Engineer: The target is cobalt-precorrin-5B (C(1))-methyltransferase from a Gammaproteobacteria bacterium, and the site is a patch of strands with an adjoining loop. The binder is a 118-residue nanobody, numbered sequentially rather than by an antibody scheme.

Target sequence: MPIPRLSLVGGFGKISKLAAGHLDLHSRHSRVDLPLLAVEAAALGADAILQEAMRAANTSQQALALAHAAGLPLGERICMMARDQALTIVPPAVTVEVWAIDREGQPVGYAGFAHGIVKLNHEGNNDGDE

Starting nanobody: QVQLVEYGGGSVQAGGYLRLSCVASGSVGDIIWMGWYRQAPGKERELVASILSPGVTYYADSVKGRFTISRDNAKNTVYLQMNSLKPEDTAVYYCAARLTVSLGRYYWGQGTQVTVSS

Structure prediction before any mutation:
Amino acid sequence: MPIPRLSLVGGFGKISKLAAGHLDLHSRHSRVDLPLLAVEAAALGADAILQEAMRAANTSQQALALAHAAGLPLGERICMMARDQALTIVPPAVTVEVWAIDREGQPVGYAGFAHGIVKLNHEGNNDGDE
Amino acid sequence: QVQLVEYGGGSVQAGGYLRLSCVASGSVGDIIWMGWYRQAPGKERELVASILSPGVTYYADSVKGRFTISRDNAKNTVYLQMNSLKPEDTAVYYCAARLTVSLGRYYWGQGTQVTVSS
């Protein structure tokens, strides 16, 4: 029996759009929400100078590189958010992992297999109930 | 830690083929990415091919269609099948790996020489 597993692999820009809740992934990577990346870097400890540099970047890859140079695991953070979004869409039995890669196929983020909130006597999406 | 050992280098005539292998040992369960780099004399080390844990591959334009990377998870081994070899493929080939807990850190093999003669 196949186990219902989904591996999502995409460029960091596409994964970032999924993380932001955009299900239309037709946009080019240059349209990634750079303020979102800066906000998430701030949650990871980025100072204001780094956040400003990230908002001023030309691409999501540039913003990611800035955060990673500062030692912040932004790629993993964004993959976790993208995984959470995907889990709201797939059937509850499906487990999901998410990989973000750069243009050379190098992993720049990863979120391992997880499944959605199983109905443990409550319903609905996720709003902090566990 | 991970240790990587390359095998399969050697000399062949142009148009020939070689198969490189890279055997990983140590904390191999944490490996999320493996790749082959090459470095010719006087050149920078360049990525040739790679494979991500779920099987997604990458190839440099210079080798696309001629080289194939594959993985045998049971043996913790990554292969590079090199077909239609050209003198320009002459280099030391290095296996590299990255782990899930190690942002940006590479583990390297010692390299194996590939020489392609006219």

How do they meet?

Analyst: All the structures and binding effects here are computed predictions, not measurements. The nanobody's I32 in CDR1 and L52, S53 and P54 in CDR2 gather around target W99. Its W33, Y37, R98 and Y106 engage target Q106 in the loop, with W33 and R98 also reaching target P107.

Engineer: The first trial is L52E, in CDR2. How does it fare?

Analyst: It underperforms badly in silico. The leucine rests against target W99 and P107, whereas the glutamate variant cannot be placed reliably. Burying a charge against those nonpolar rings is probably costly.

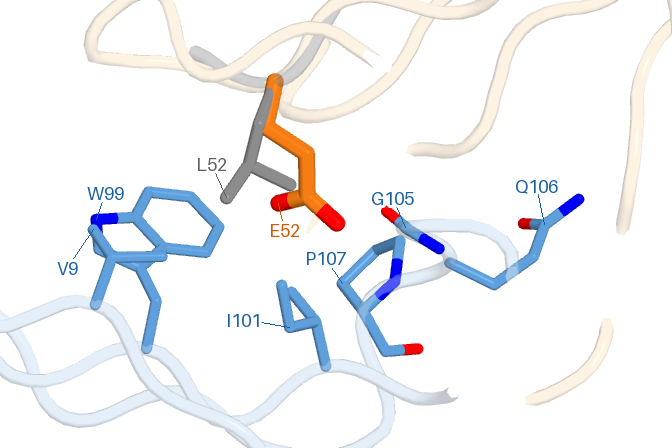
L52E overlaid on the earlier pose, with the old side chain gray, the new one orange and target residues, including W99 and P107, blue. Throughout, dashed lines are the polar contacts of just the one model drawn; only those that persist from model to model count as bonds in the text.

Engineer: What about S53F, next door?

Analyst: It is inferior by the score. The serine lies against target W99, and with phenylalanine no dependable pose emerges. There may be too little room for a large ring.

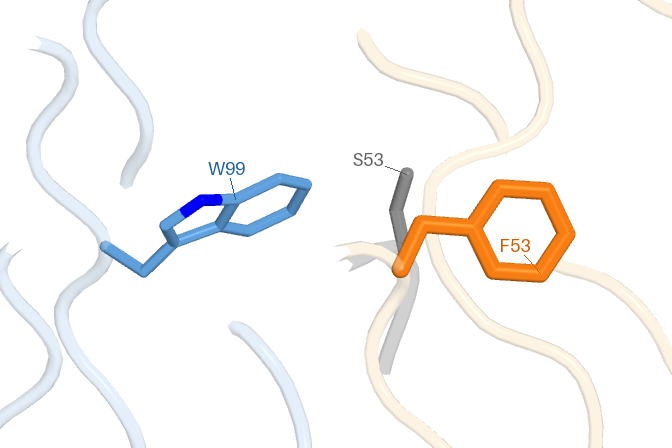
S53F beside target W99.

Engineer: And W33E, in CDR1?

Analyst: That is predicted to diminish binding sharply. The tryptophan covers target Q106 and P107. The variant's contacts are uncertain, but a charged carboxylate seems a poor substitute for a nonpolar face against proline.

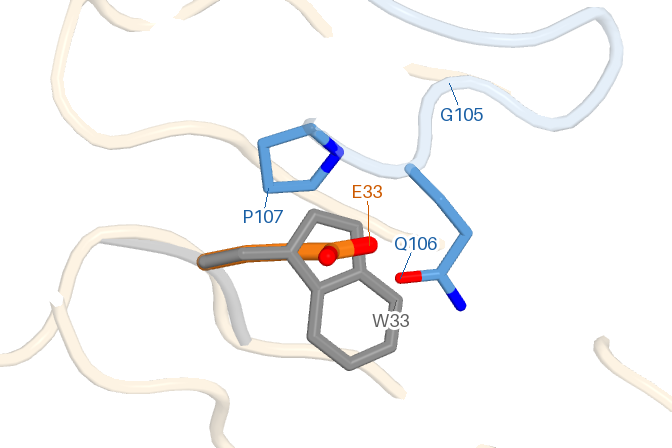
W33E overlaid on the earlier pose, near target G105, Q106 and P107.

Engineer: What does Y58R do in CDR2?

Analyst: It is far inferior by the score. The tyrosine leans on target E104, so arginine might seem to offer a salt bridge, yet the variant has no convincing pose. The contacts do not explain the loss.

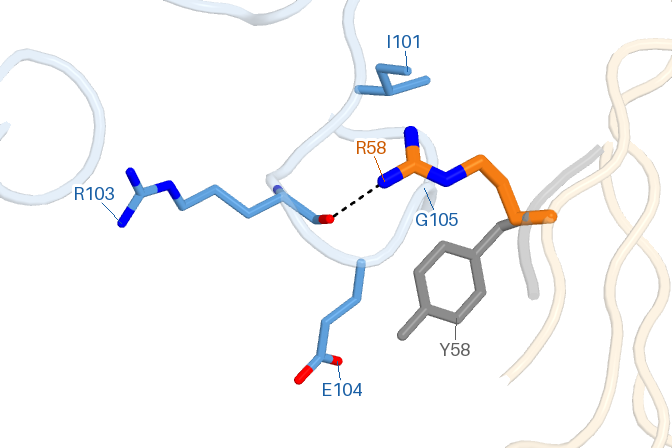
Y58R with target I101, R103, E104 and G105.

Engineer: And Y58S at the same position?

Analyst: Predicted binding is about unchanged. Serine only grazes target E104 and G105, so the ring appears dispensable, and arginine's penalty probably comes from something it introduces. The starting design remains the baseline.

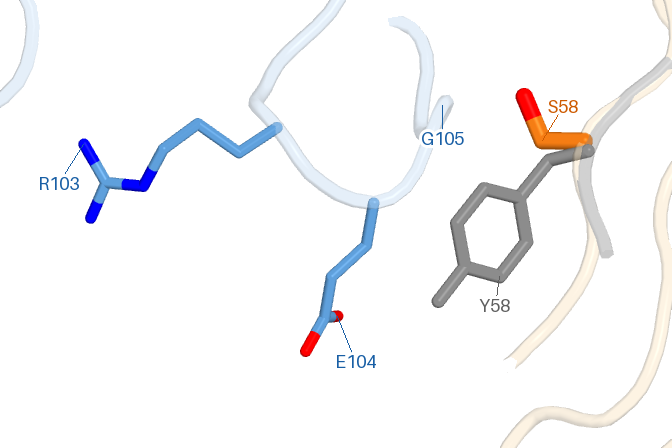
Y58S with target R103, E104 and G105.

Engineer: How does P54S, also in CDR2, compare?

Analyst: It underperforms by a wide margin in silico. Proline sits against target W99, and the serine variant's placement is unresolved. The replacement may cost both a nonpolar contact and the backbone restraint that shapes the loop.

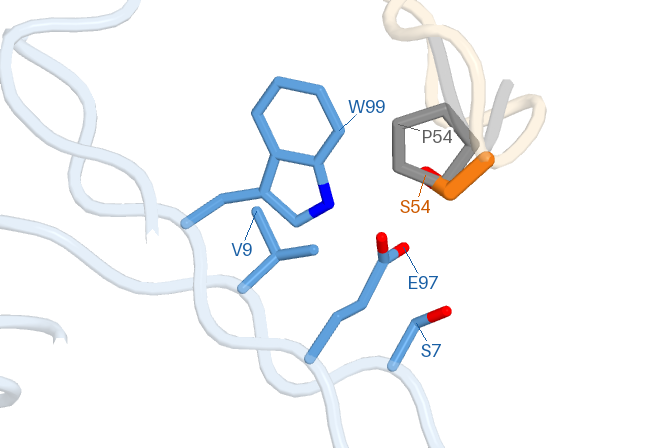
P54S among target S7, V9, E97 and W99.

Engineer: Back in CDR1, what about W33L?

Analyst: It ties in silico and is not kept. Leucine retains the contact with target P107 but not Q106. Nanobody Y37 and R98 lose their hydrogen bonds to target Q106, while nanobody S50 gains one. Taken with W33E, this suggests that nonpolar character matters more here than size.

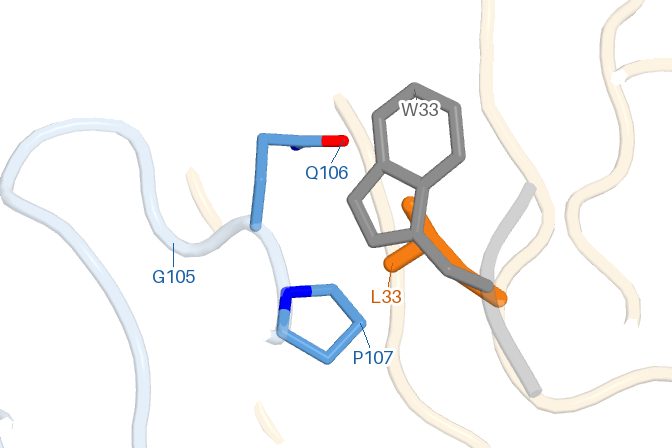
W33L beside target G105, Q106 and P107.

Engineer: What happens with G104R, in CDR3?

Analyst: It is predicted to boost binding and becomes the baseline. Glycine has no consistent contact, while arginine brushes target D102, Q106 and V108. Attraction to the aspartate may help, though such light contacts leave the cause uncertain.

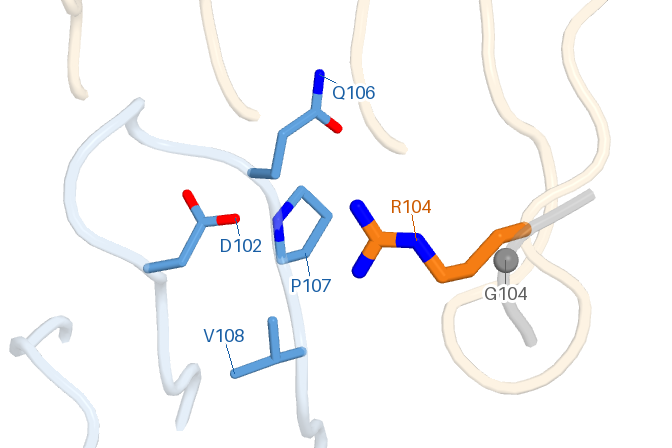
G104R with target D102, Q106, P107 and V108.

Engineer: On that baseline, how does P54F do?

Analyst: By the score it is far inferior. Proline's fit against target W99 gives way to no trustworthy arrangement. Phenylalanine is amply hydrophobic, so that property alone seems insufficient here.

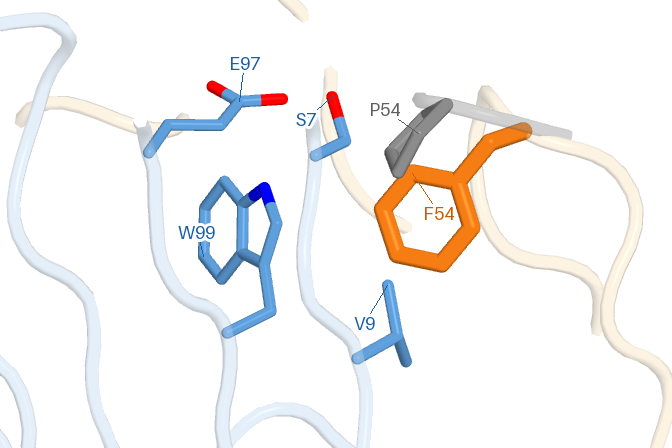
P54F among target S7, V9, E97 and W99.

Engineer: And Y106H, in CDR3?

Analyst: The prediction hardly moves, so the baseline stands. Tyrosine lies against target Q106 and hydrogen-bonds to it, while histidine only skims it. Nanobody V101 loses target P107, V108 and G109, but nanobody L47 and R98 settle against target Q106, and nanobody P54 reaches target S7. These changes may cancel out.

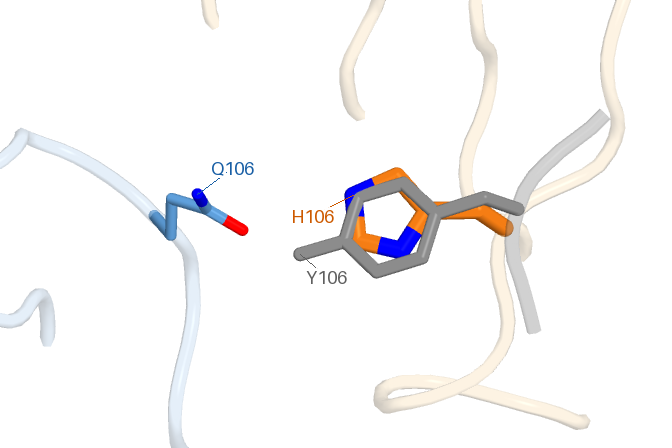
Y106H beside target Q106.

Engineer: What about Y106L?

Analyst: It outperforms the baseline in silico and is carried forward with G104R. Leucine gives up the hydrogen bond to target Q106 and has no lasting target contact. Meanwhile, nanobody L103 takes over from V101 against target P107, V108 and G109, so the benefit plausibly comes from a rearranged CDR3.

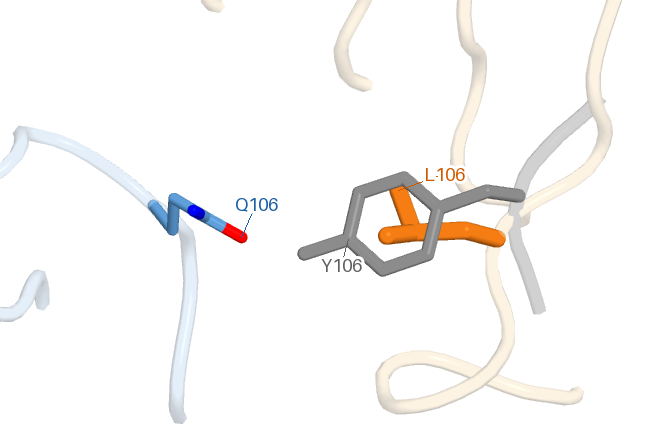
Y106L beside target Q106.

Engineer: How does the trial of P54V turn out?

Analyst: It is predicted to diminish binding greatly. Valine still meets target W99 and adds target Y110, but the pose shifts. Nanobody L52 and V56 leave target V9, and nanobody R104 loses a hydrogen bond that it makes to target H68 in the baseline. With serine, phenylalanine and valine all costly, proline's particular geometry probably matters.

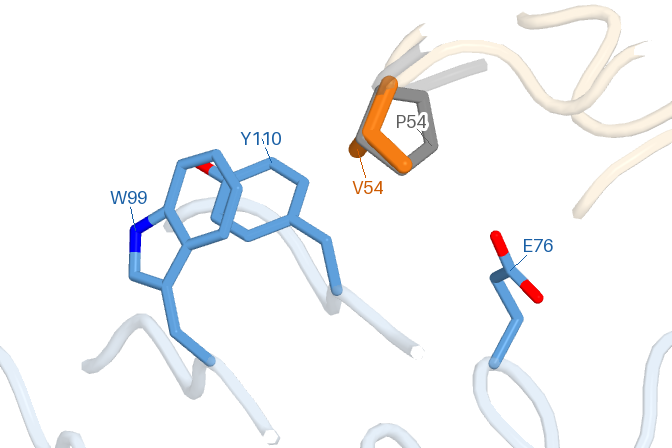
P54V near target E76, W99 and Y110, with the old binder overlaid on the new pose.

Engineer: And L52Y?

Analyst: In silico it underperforms heavily. The baseline's leucine nestles among target V9, W99 and P107, while the tyrosine variant has no clear docking position. Together with L52E, this points to a nonpolar niche with limited room.

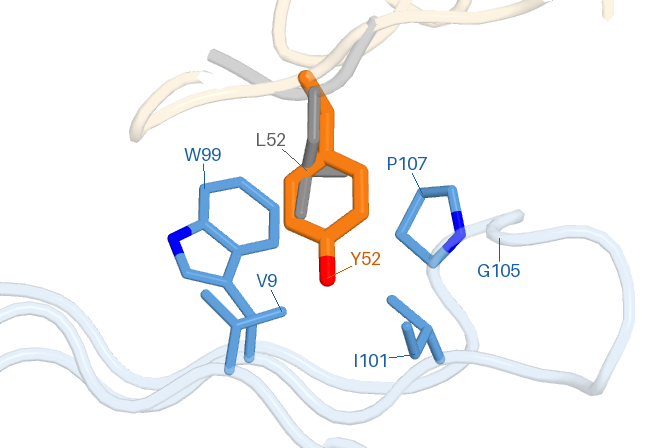
L52Y overlaid on the earlier pose, near target V9, W99 and P107.

Engineer: What does I32G do in CDR1?

Analyst: It is far superior by the score and joins the baseline. Isoleucine presses on target W99 and P107, whereas glycine scarcely reaches W99, and nanobody T100 now meets that ring. Nanobody L52 loses target V9, nanobody L103 loses target V108, and the hydrogen bond to target H68 goes. Removing the branched side chain may let CDR3 seat better, outweighing those losses.

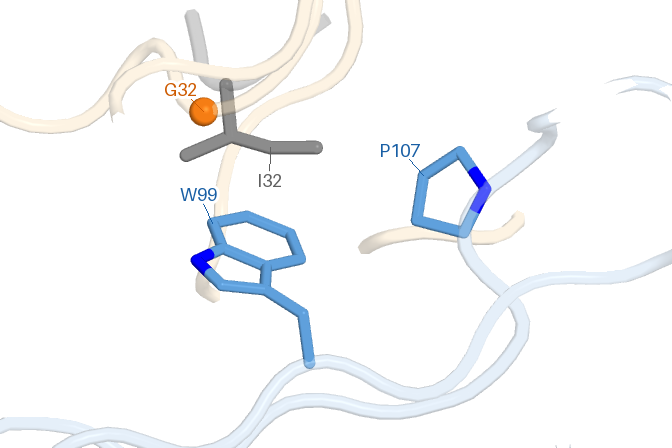
I32G beside target W99 and P107.

Engineer: And Y58F?

Analyst: It comes out about level by the score and is not adopted. Phenylalanine keeps the contact with target E104 and adds G105. Nanobody L103 reaches target W99, and nanobody R104 regains its hydrogen bond to target H68, with no net predicted benefit. The tyrosine hydroxyl appears unnecessary.

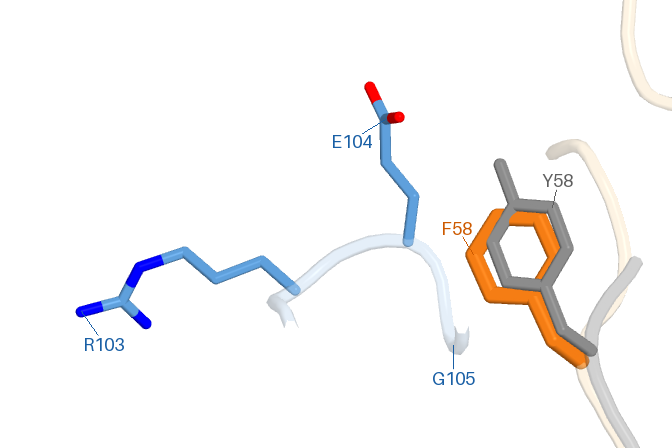
Y58F with target R103, E104 and G105.

Engineer: Which design is best overall?

Analyst: The one carrying I32G/G104R/Y106L, which far outperforms the start in silico and has a confidently modelled interface.

Its sequence: QVQLVEYGGGSVQAGGYLRLSCVASGSVGDIGWMGWYRQAPGKERELVASILSPGVTYYADSVKGRFTISRDNAKNTVYLQMNSLKPEDTAVYYCAARLTVSLRRLYWGQGTQVTVSS

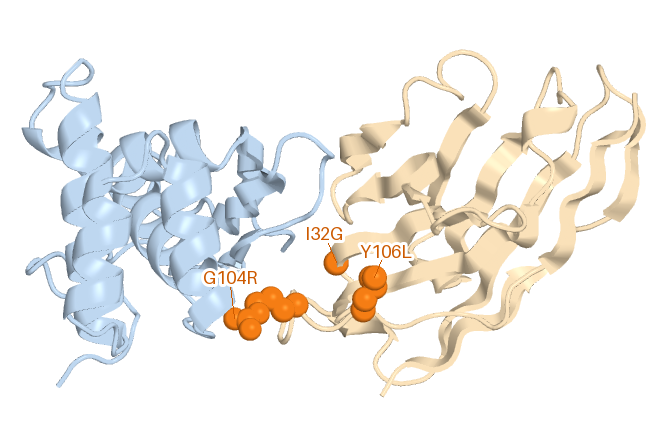
The final complex, with the target pale blue, the nanobody pale orange and I32G/G104R/Y106L as orange spheres.

Engineer: So what does this target want from a binder?

Analyst: The predictions favor closely fitted nonpolar contacts around target W99 and P107. On the nanobody, that means leucine at 52, proline at 54 and a hydrophobic residue, tryptophan or leucine, at 33. In the final model, nanobody Y37 and R98 hydrogen-bond to target Q106, while CDR3 lays T100 on target W99 and Y110, L103 on target P107 and G109, and R104 on target H68.

They also favor arginine at nanobody position 104, glycine at 32 and leucine at 106, the latter two apparently by letting other residues fit. Position 58 accepts tyrosine, phenylalanine or serine. The replacements they disfavor are glutamate at 33 or 52, tyrosine at 52, phenylalanine at 53, arginine at 58 and every tested substitute for the proline at 54.